# Substitutions in a nanobody against a Weissella helix-turn-helix protein

The target is a DNA-binding helix-turn-helix protein from Weissella, or possibly one domain of it. The site considered here spans helices and loops and mixes hydrophobic with charged side chains.

Target sequence: MQLGEKITKLRQKMRMNQGEFARLIHVHQSTVSRYERNHIRPDTDTLLILSSLAEVSIHEFLSNRGE

Starting nanobody (VHH): EVQLVESGGGLVQPGGSLRLSCAASGSISSFTLTAWYRQAPGKGRELVAGIIARDITTYADSVKGRFTISRDNAKNTLYLQMNSLRPEDTAVYYCAFYSYSRETGEPTFYWGQGTLVTVSS

Backbone model:
């Protein structure tokens, strides 16, 4: 599973739209859209937030295993 | 199911301070997100501050440096310390907790009923 898809699934698990999720992780809504389409990769600080919301390590969150 | 009760709202002058409390009927340490939202008249509900997982805090840009979120897991209480209050901070403040039930597989947001904060001369 690619990173963008993992981010989409995390957001949907939390029942948030992209705007709400963007506000939660302190990015613009368009940035969330770009993350989810694999157009850009989140920086390290954002990956820490995302992996914490997903309750896994950054290493596990970035892993292709568990797809 | 957890019940959330906000308190600490009231009328305060610009530049003043208030501390909001959100008492939970059960343990708050298992929630992935514990947060404060606010809704001003005629506006949508917006995130003010949150604690993600154990210790990652997030704040709306408009409150950074003025508001501090914290929690006391032993008392099952989430706090919002609001300093340097402005008329624009006038809103109903809600606490919200997010959890994912491993037992049912269902994500759930729990919301309090809100506490009014009015910042006015």
């Amino acid at each position: 599973m690619q990173l963008g898809e993992k981010i989409t699934k995390l957001r949907q698990k939390m029942r948030m739209n992209q705007g709400e999720f963007a506000r939660l992780i302190h990015v613009h809504q368009s940035t969330v859209s770009r993350y989810e389409r694999n157009h850009i990769r989140p920086d390290t600080d954002t990956l820490l937030i995302l992996s914490s919301l997903a309750e896994v390590s950054i290493h596990e969150f970035l892993s292709n295993r568990g797809e | 199911e957890v019940q959330l009760v906000e308190s600490g709202g009231g009328l305060v002058q610009p530049g003043g301070s208030l501390r909001l409390s959100c008492a939970a009927s059960g343990s708050i340490s298992s929630f992935t997100l514990t947060a404060w939202y606010r809704q001003a008249p005629g506006k949508g509900r917006e995130l003010v501050a949150g604690i993600i997982a154990r210790d990652i805090t997030t704040y709306a840009d408009s409150v950074k440096g003025r508001f501090t979120i914290s929690r006391d897991n032993a008392k099952n209480t989430l706090y919002l310390q609001m300093n340097s209050l402005r008329p624009e901070d006038t809103a109903v403040y809600y606490c919200a907790f997010y959890s994912y039930s491993r037992e049912t597989g269902e994500p759930t947001f729990y919301w309090g009923q809100g506490t009014l904060v009015t910042v006015s001369s």

Residues are numbered sequentially along each chain, without an antibody numbering scheme. All structures and binding effects here are computed, and none is measured. Each trial alters the incumbent, the best design so far, and is compared with it.

## Trial 1: T58->R/G105->D/F109->E

What do three new charges do, one in CDR2 and two in CDR3?

Prediction: Together they are predicted to diminish binding. Neither this variant nor the starting design can be placed reliably on the target, so contacts offer no explanation. The starting design remains the incumbent.

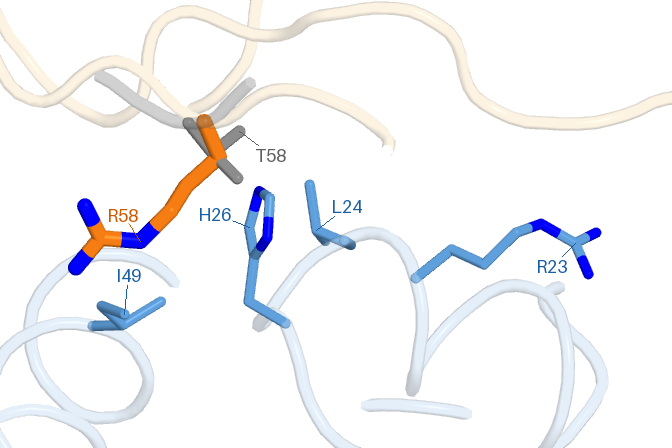
T58->R near target R23, L24, H26 and I49, with the old side chain gray, the new one orange and target residues blue. These views use one predicted model apiece and draw its polar contacts as dashes; the text follows the consensus of the predictions, so the two can differ.

## Trial 2: G105->P

What if CDR3 glycine 105 becomes proline?

Prediction: G105->P is predicted to boost binding and is carried forward. The proline makes no consistent target contact. Because its ring restricts the backbone, it may help by limiting the shapes the loop can take.

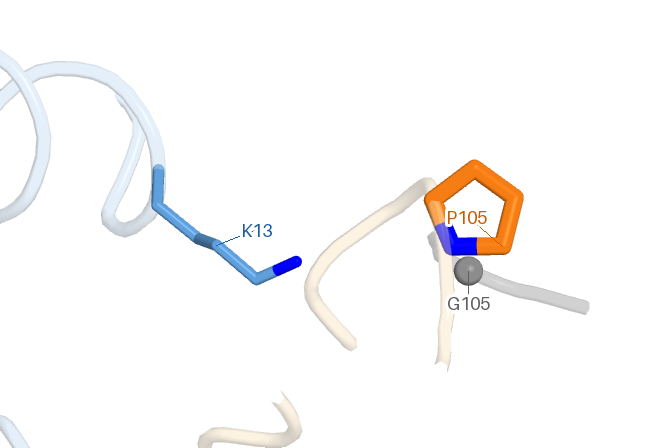
G105->P with target K13.

## Trial 3: E106->V

How does valine compare with glutamate at CDR3 position 106?

Prediction: Valine is predicted to diminish binding, so the incumbent stands. E106 only grazes target R15, and the variant's placement is uncertain. Losing an attraction between opposite charges is a plausible cause.

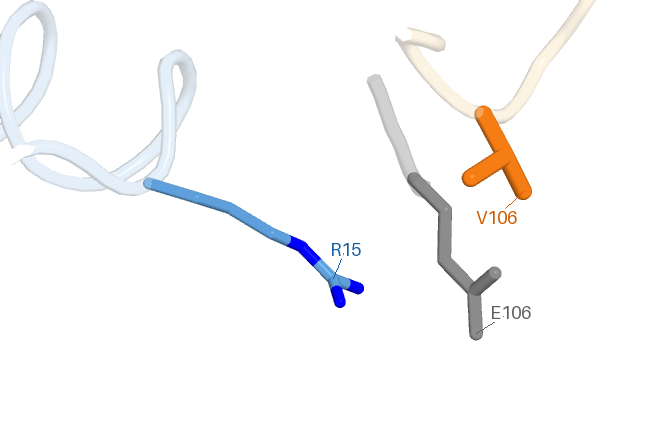
E106->V near target R15, with the variant laid onto the earlier design's pose.

## Trial 4: Y100->E

What happens when an acid replaces the aromatic ring at CDR3 position 100?

Prediction: The substitution is predicted to diminish binding and is dropped. Y100 rests against target K13 and A54, whereas the variant has no dependable pose. Glutamate could pair with lysine, but this spot seems to prefer nonpolar surface.

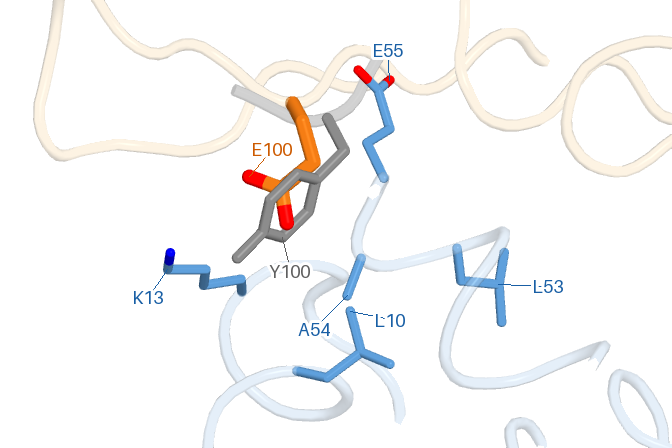
Y100->E with target L10, K13, L53, A54 and E55.

## Trial 5: T32->N/I56->Q

What comes of placing amide side chains in CDR1 and CDR2?

Prediction: This pair is predicted to diminish binding sharply. In the incumbent, which stays, T32 lies against target L53 and hydrogen-bonds to target E55, while I56 meets target I49. The variant cannot be placed with confidence. Polar amides may suit these hydrophobic neighbors poorly, though neither substitution is tested alone.

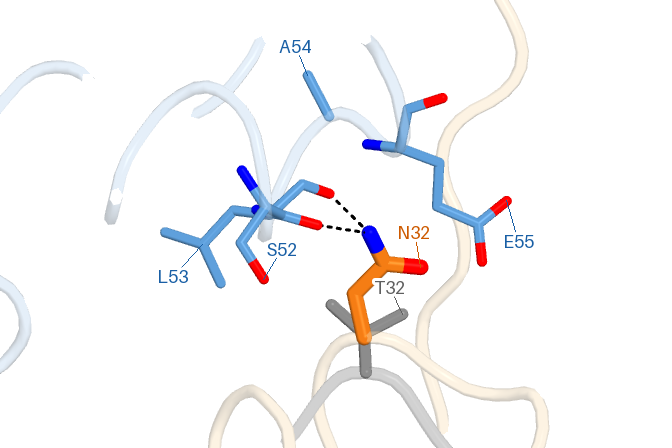
T32->N with target S52, L53, A54 and E55.

## Trial 6: S101->Y/P107->A/T108->D

How does CDR3 respond to a new tyrosine, alanine and aspartate?

Prediction: The three are predicted to boost binding and join the incumbent. Position 101 trades a hydrogen bond from its backbone to target K13 for packing against target E55. A107 only brushes target K13 and R15, where proline sits snugly, and position 108 has no consistent contact before or after. The tyrosine's broad surface or an altered loop shape may contribute, but the credit cannot be divided.

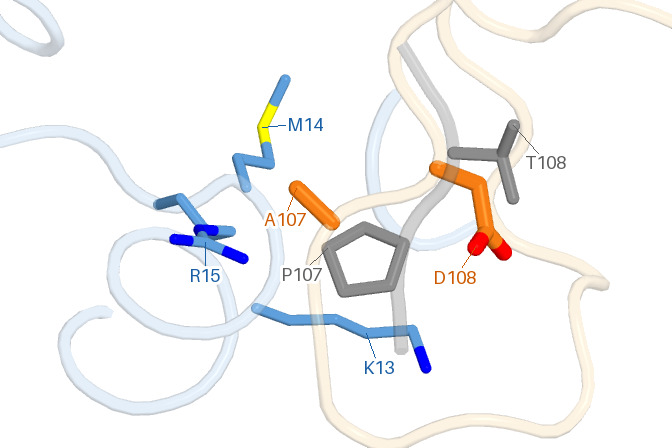
P107->A/T108->D with target K13, M14 and R15.

## Trial 7: Y100->V/T104->S

What if two CDR3 side chains shrink?

Prediction: Binding is predicted to stay about the same, and the incumbent is retained. V100 keeps the tyrosine's contacts with target K13 and E55 but loses L10 and A54. The backbone of S104 gains a hydrogen bond to target K13, and binder A107 settles against that lysine, while binder Y101 leaves target E55. Gains and losses appear to cancel.

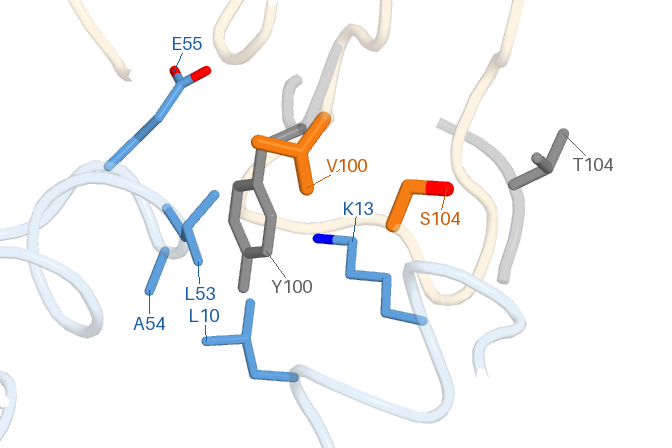
Y100->V/T104->S with target L10, K13, L53, A54 and E55.

## Trial 8: Y100->V/F109->Q

What does the same valine do alongside glutamine at CDR3 position 109?

Prediction: This pairing is predicted to boost binding greatly and becomes the incumbent. V100 sits against target M14 and A54, where tyrosine contacts L10, K13, A54 and E55. Q109 exchanges phenylalanine's packing against target M14 and M16 for a hydrogen bond to the M14 backbone.

Elsewhere, binder Y98 reaches target M16, and binder R102 forms a salt bridge with target E60. Binder Y101 leaves target E55 and bonds through its backbone to target K13. The loop seems to reseat as a whole. The contrast with trial 7 points toward Q109, though it may need the valine.

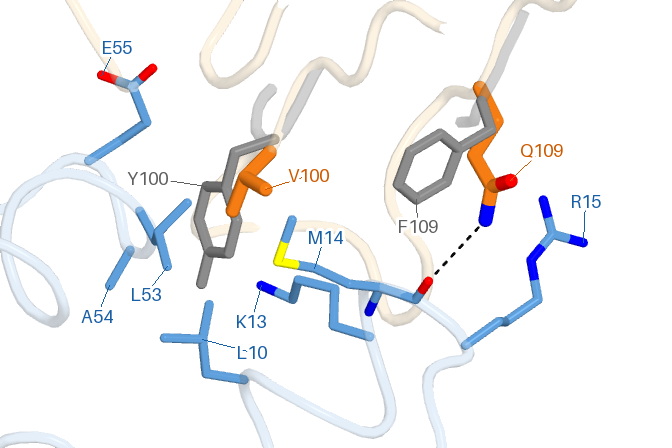
Y100->V/F109->Q with target residues including K13, M14, A54 and E55.

## Trial 9: S30->W/T32->N

How do tryptophan and asparagine fare in CDR1?

Prediction: They are predicted to diminish binding strongly and are set aside. W30, like serine, only skims target E55. N32 bonds to the backbone of target L53 but gives up threonine's packing against L53 and E55 and its hydrogen bond to E55. Binder V100 also loses target A54. T32->N now features in two large setbacks, which implicates it without isolating it.

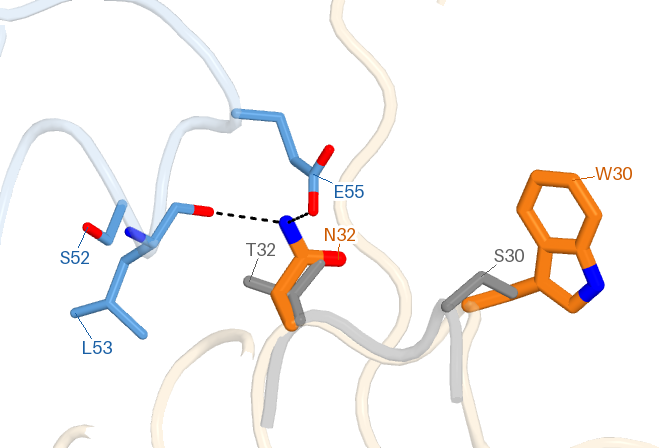
S30->W/T32->N with target S52, L53 and E55.

## Trial 10: I52->L/V100->Y

What if CDR2 takes a leucine while position 100 returns to tyrosine?

Prediction: The combination is predicted to diminish binding steeply, leaving the incumbent in place. I52 normally contacts target L24 and L53, and V100 contacts target M14 and A54. With both hydrophobic contact points reshaped, no reliable pose emerges, and either substitution could be responsible.

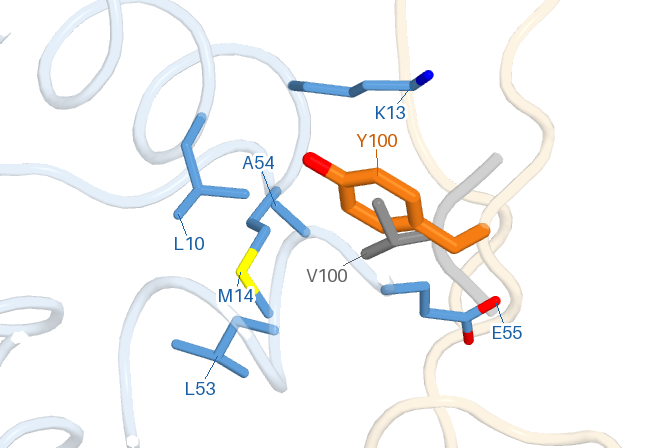
V100->Y with target residues including K13, M14 and A54.

## Trial 11: I52->L

What does that leucine do by itself?

Prediction: Even alone, it is predicted to diminish binding greatly, so isoleucine stays. L52 still meets target L24 and L53. Binder T58 gains packing against target L24 and a bond to the target R23 backbone, while binder T32 stops packing against target E55. These shifts hardly explain so large an effect. Isoleucine branches closer to the backbone, which may fit this patch better.

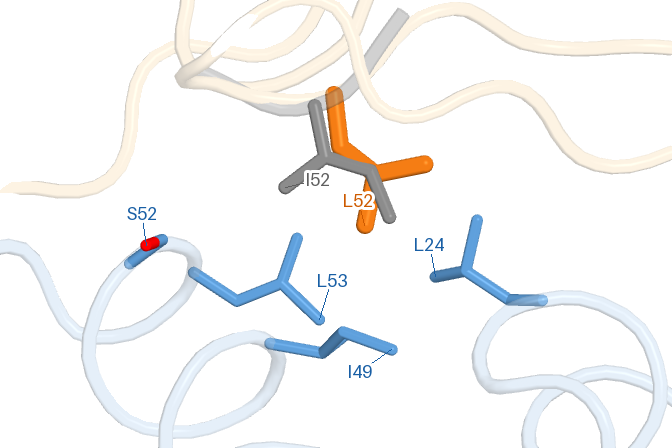
I52->L with target L24, I49, S52 and L53.

## Trial 12: I52->V/Y59->H/Q109->K

What follows from valine and histidine in CDR2, with lysine in CDR3?

Prediction: The set is predicted to diminish binding severely and is discarded. Its pose is unresolved. In the incumbent, I52 spans target L24 and L53, Y59 grazes target H26, and Q109 bonds to the target M14 backbone. Valine may be too short, or lysine unwelcome near target K13 and R15, but the effects are inseparable.

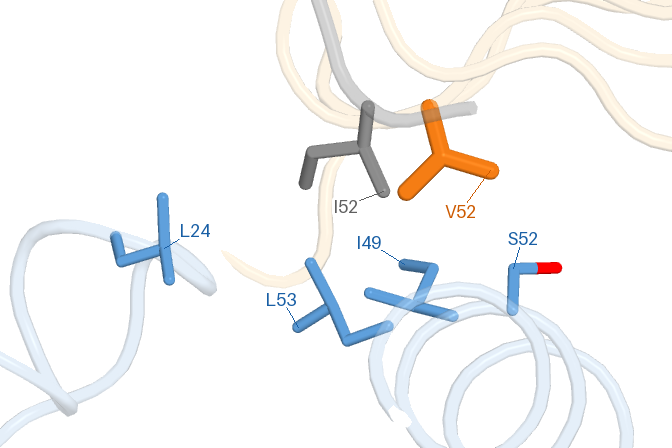
I52->V with target L24, I49, S52 and L53.

## Trial 13: T58->W/Y98->F

What if CDR2 position 58 grows and CDR3 position 98 loses its hydroxyl?

Prediction: Together these are predicted to diminish binding sharply, and neither is kept. T58 hydrogen-bonds to the target L24 backbone, and Y98 lies against target M14 and M16. The variant has no trustworthy placement. Tryptophan may crowd a close polar contact, although the missing tyrosine hydroxyl could also matter.

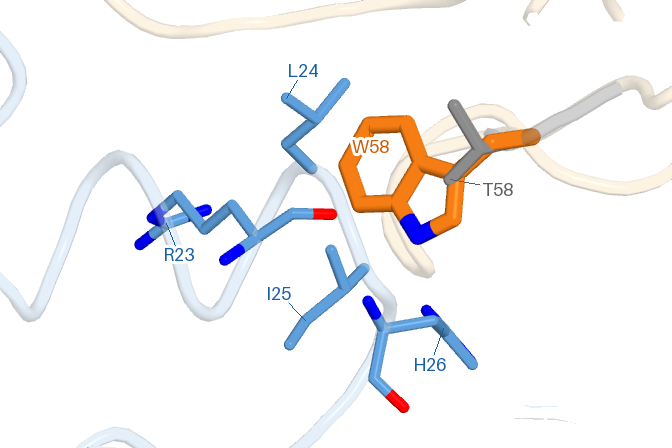
T58->W near target R23, L24, I25 and H26, with the variant laid onto the earlier design's pose.

## Trial 14: A107->Y

How does a large ring compare with a methyl group at CDR3 position 107?

Prediction: Tyrosine is predicted to diminish binding strongly, so alanine remains. A107 nestles against target K13 and shares a backbone-to-backbone hydrogen bond with it, whereas Y107 finds no lasting contact. The backbone bonds from binder Y101 and T104 to that lysine also vanish, as does the salt bridge from binder R102 to target E60. A new bridge from binder D108 to target R15 does not compensate. The added bulk probably displaces the loop.

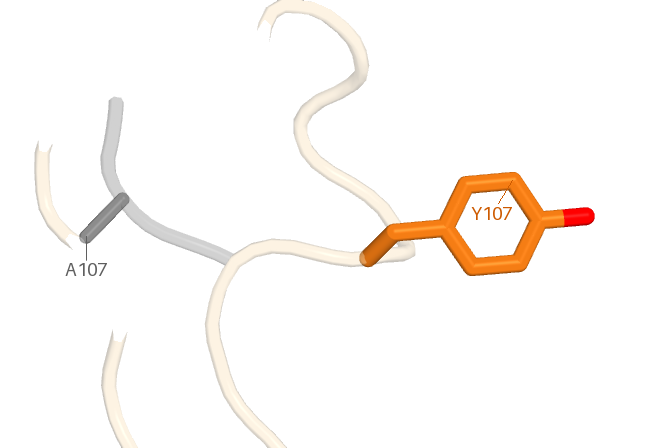
A107->Y, with the old binder laid onto the new pose and no target residue near enough to draw.

## Trial 15: Y98->K/R102->W

What if CDR3 position 98 turns basic and position 102 aromatic?

Prediction: The exchange is predicted to diminish binding greatly, and the incumbent holds. K98 bonds to the target M14 backbone instead of covering M14 and M16. Where R102 touches target V56 and pairs with E60, W102 spreads across target K6, K9, L10, A54, V56 and F61, its backbone bonding to K9.

Binder T58 gains a bond to target H26, and binder V100 shifts from target A54 to K13. Binder E106 loses its salt bridge to target R15, and binder A107 its backbone bond to target K13. The broad new packing apparently cannot replace the lost charge pairs and methionine contacts.

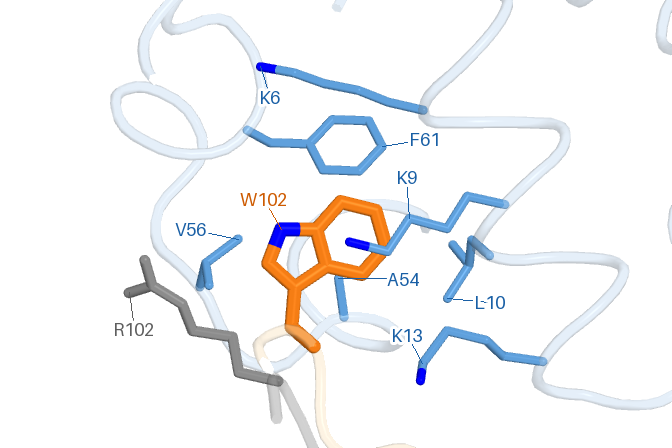
R102->W with target K6, K9, L10, K13, A54, V56 and F61.

## Trial 16: V100->Y/Y101->S/A107->P

What happens when three CDR3 positions regain their starting residues?

Prediction: Reverting them is predicted to diminish binding steeply, so the incumbent is unchanged. Y100 contacts target L10 and K13 in place of valine's partners, M14 and A54. S101 merely brushes target K13, and P107 has no consistent contact, so both positions lose their backbone bonds to that lysine. The incumbent's three residues may jointly seat the loop.

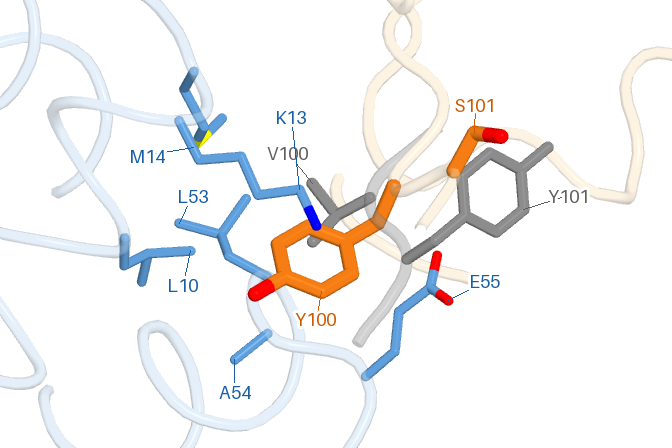
V100->Y/Y101->S with target residues including L10, K13, M14 and A54.

## Trial 17: S30->K/Y101->D

What do a positive charge in CDR1 and a negative one in CDR3 bring?

Prediction: These charges are predicted to diminish binding and are not adopted. Position 30 still skims target E55, position 101 keeps its backbone bond to target K13, and binder D61 gains a hydrogen bond to target H26. The contacts do not account for the decline.

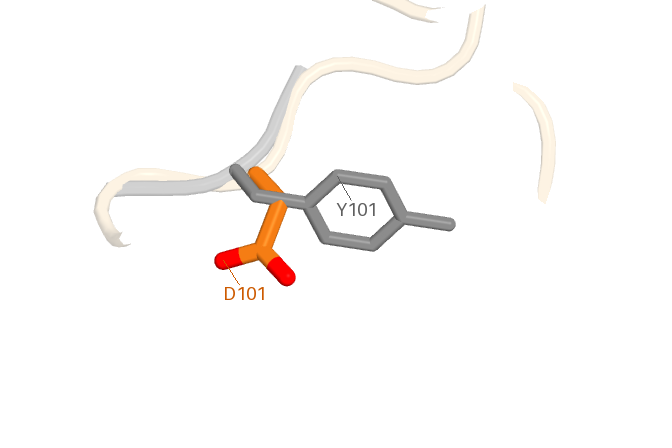
Y101->D, with no target residue near enough to draw.

## Trial 18: F31->I/Y98->W/E106->L

How do three hydrophobic replacements across CDR1 and CDR3 fare?

Prediction: They are predicted to leave binding essentially unchanged, and the incumbent stays. I31, like phenylalanine, grazes target E55. W98 keeps contact with target M14 and M16 and adds a bond to the M14 backbone, while binder V100 and Q109 lose their contacts with that residue. L106 replaces a salt bridge to target R15 with packing against K13 and R15. These trades seem to balance.

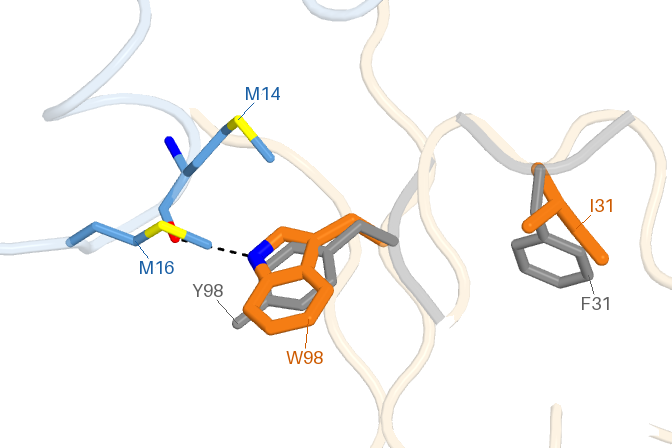
F31->I/Y98->W with target M14 and M16.

## Which design leads overall?

The best design comes from trial 8 and carries Y100->V/S101->Y/G105->P/P107->A/T108->D/F109->Q, all in CDR3. It is predicted to bind far better than the starting nanobody, and its interface is modelled with confidence.

Final sequence: EVQLVESGGGLVQPGGSLRLSCAASGSISSFTLTAWYRQAPGKGRELVAGIIARDITTYADSVKGRFTISRDNAKNTLYLQMNSLRPEDTAVYYCAFYSVYRETPEADQYWGQGTLVTVSS

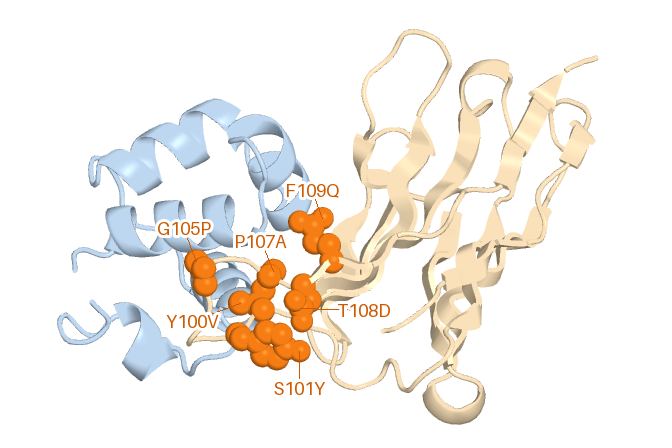
The whole final complex, with the target pale blue, the binder pale orange and side chains that differ from the start as orange spheres.

## What does this target want from a binder?

The predictions favor closely fitted cover for two hydrophobic patches. Binder L33, framework L47 and I52 meet target L24, while I52 and T32 meet target L53. Isoleucine is strongly preferred to leucine at 52, and small threonines at 32 and 58 add hydrogen bonds. At target M14, M16 and A54, the favored arrangement is an aromatic residue at binder position 98, with valine at 100 and glutamine at 109.

They also favor a CDR3 with proline at 105 and a small residue at 107, whose backbone bonds to target K13 from positions 101, 104 and 107. Binder R102 and E106 complement target E60 and R15, although leucine at 106 is tolerated in one combination.

The clearest substitutions to avoid are I52->L, A107->Y, Y100->E and E106->V, each predicted to diminish binding on its own. Asparagine at 32 and bulky residues at 58 are suspect, but appear only in combinations. Extra contacts are no guarantee of better predicted binding, especially when they come at the cost of the loop's backbone bonds and charge pairs.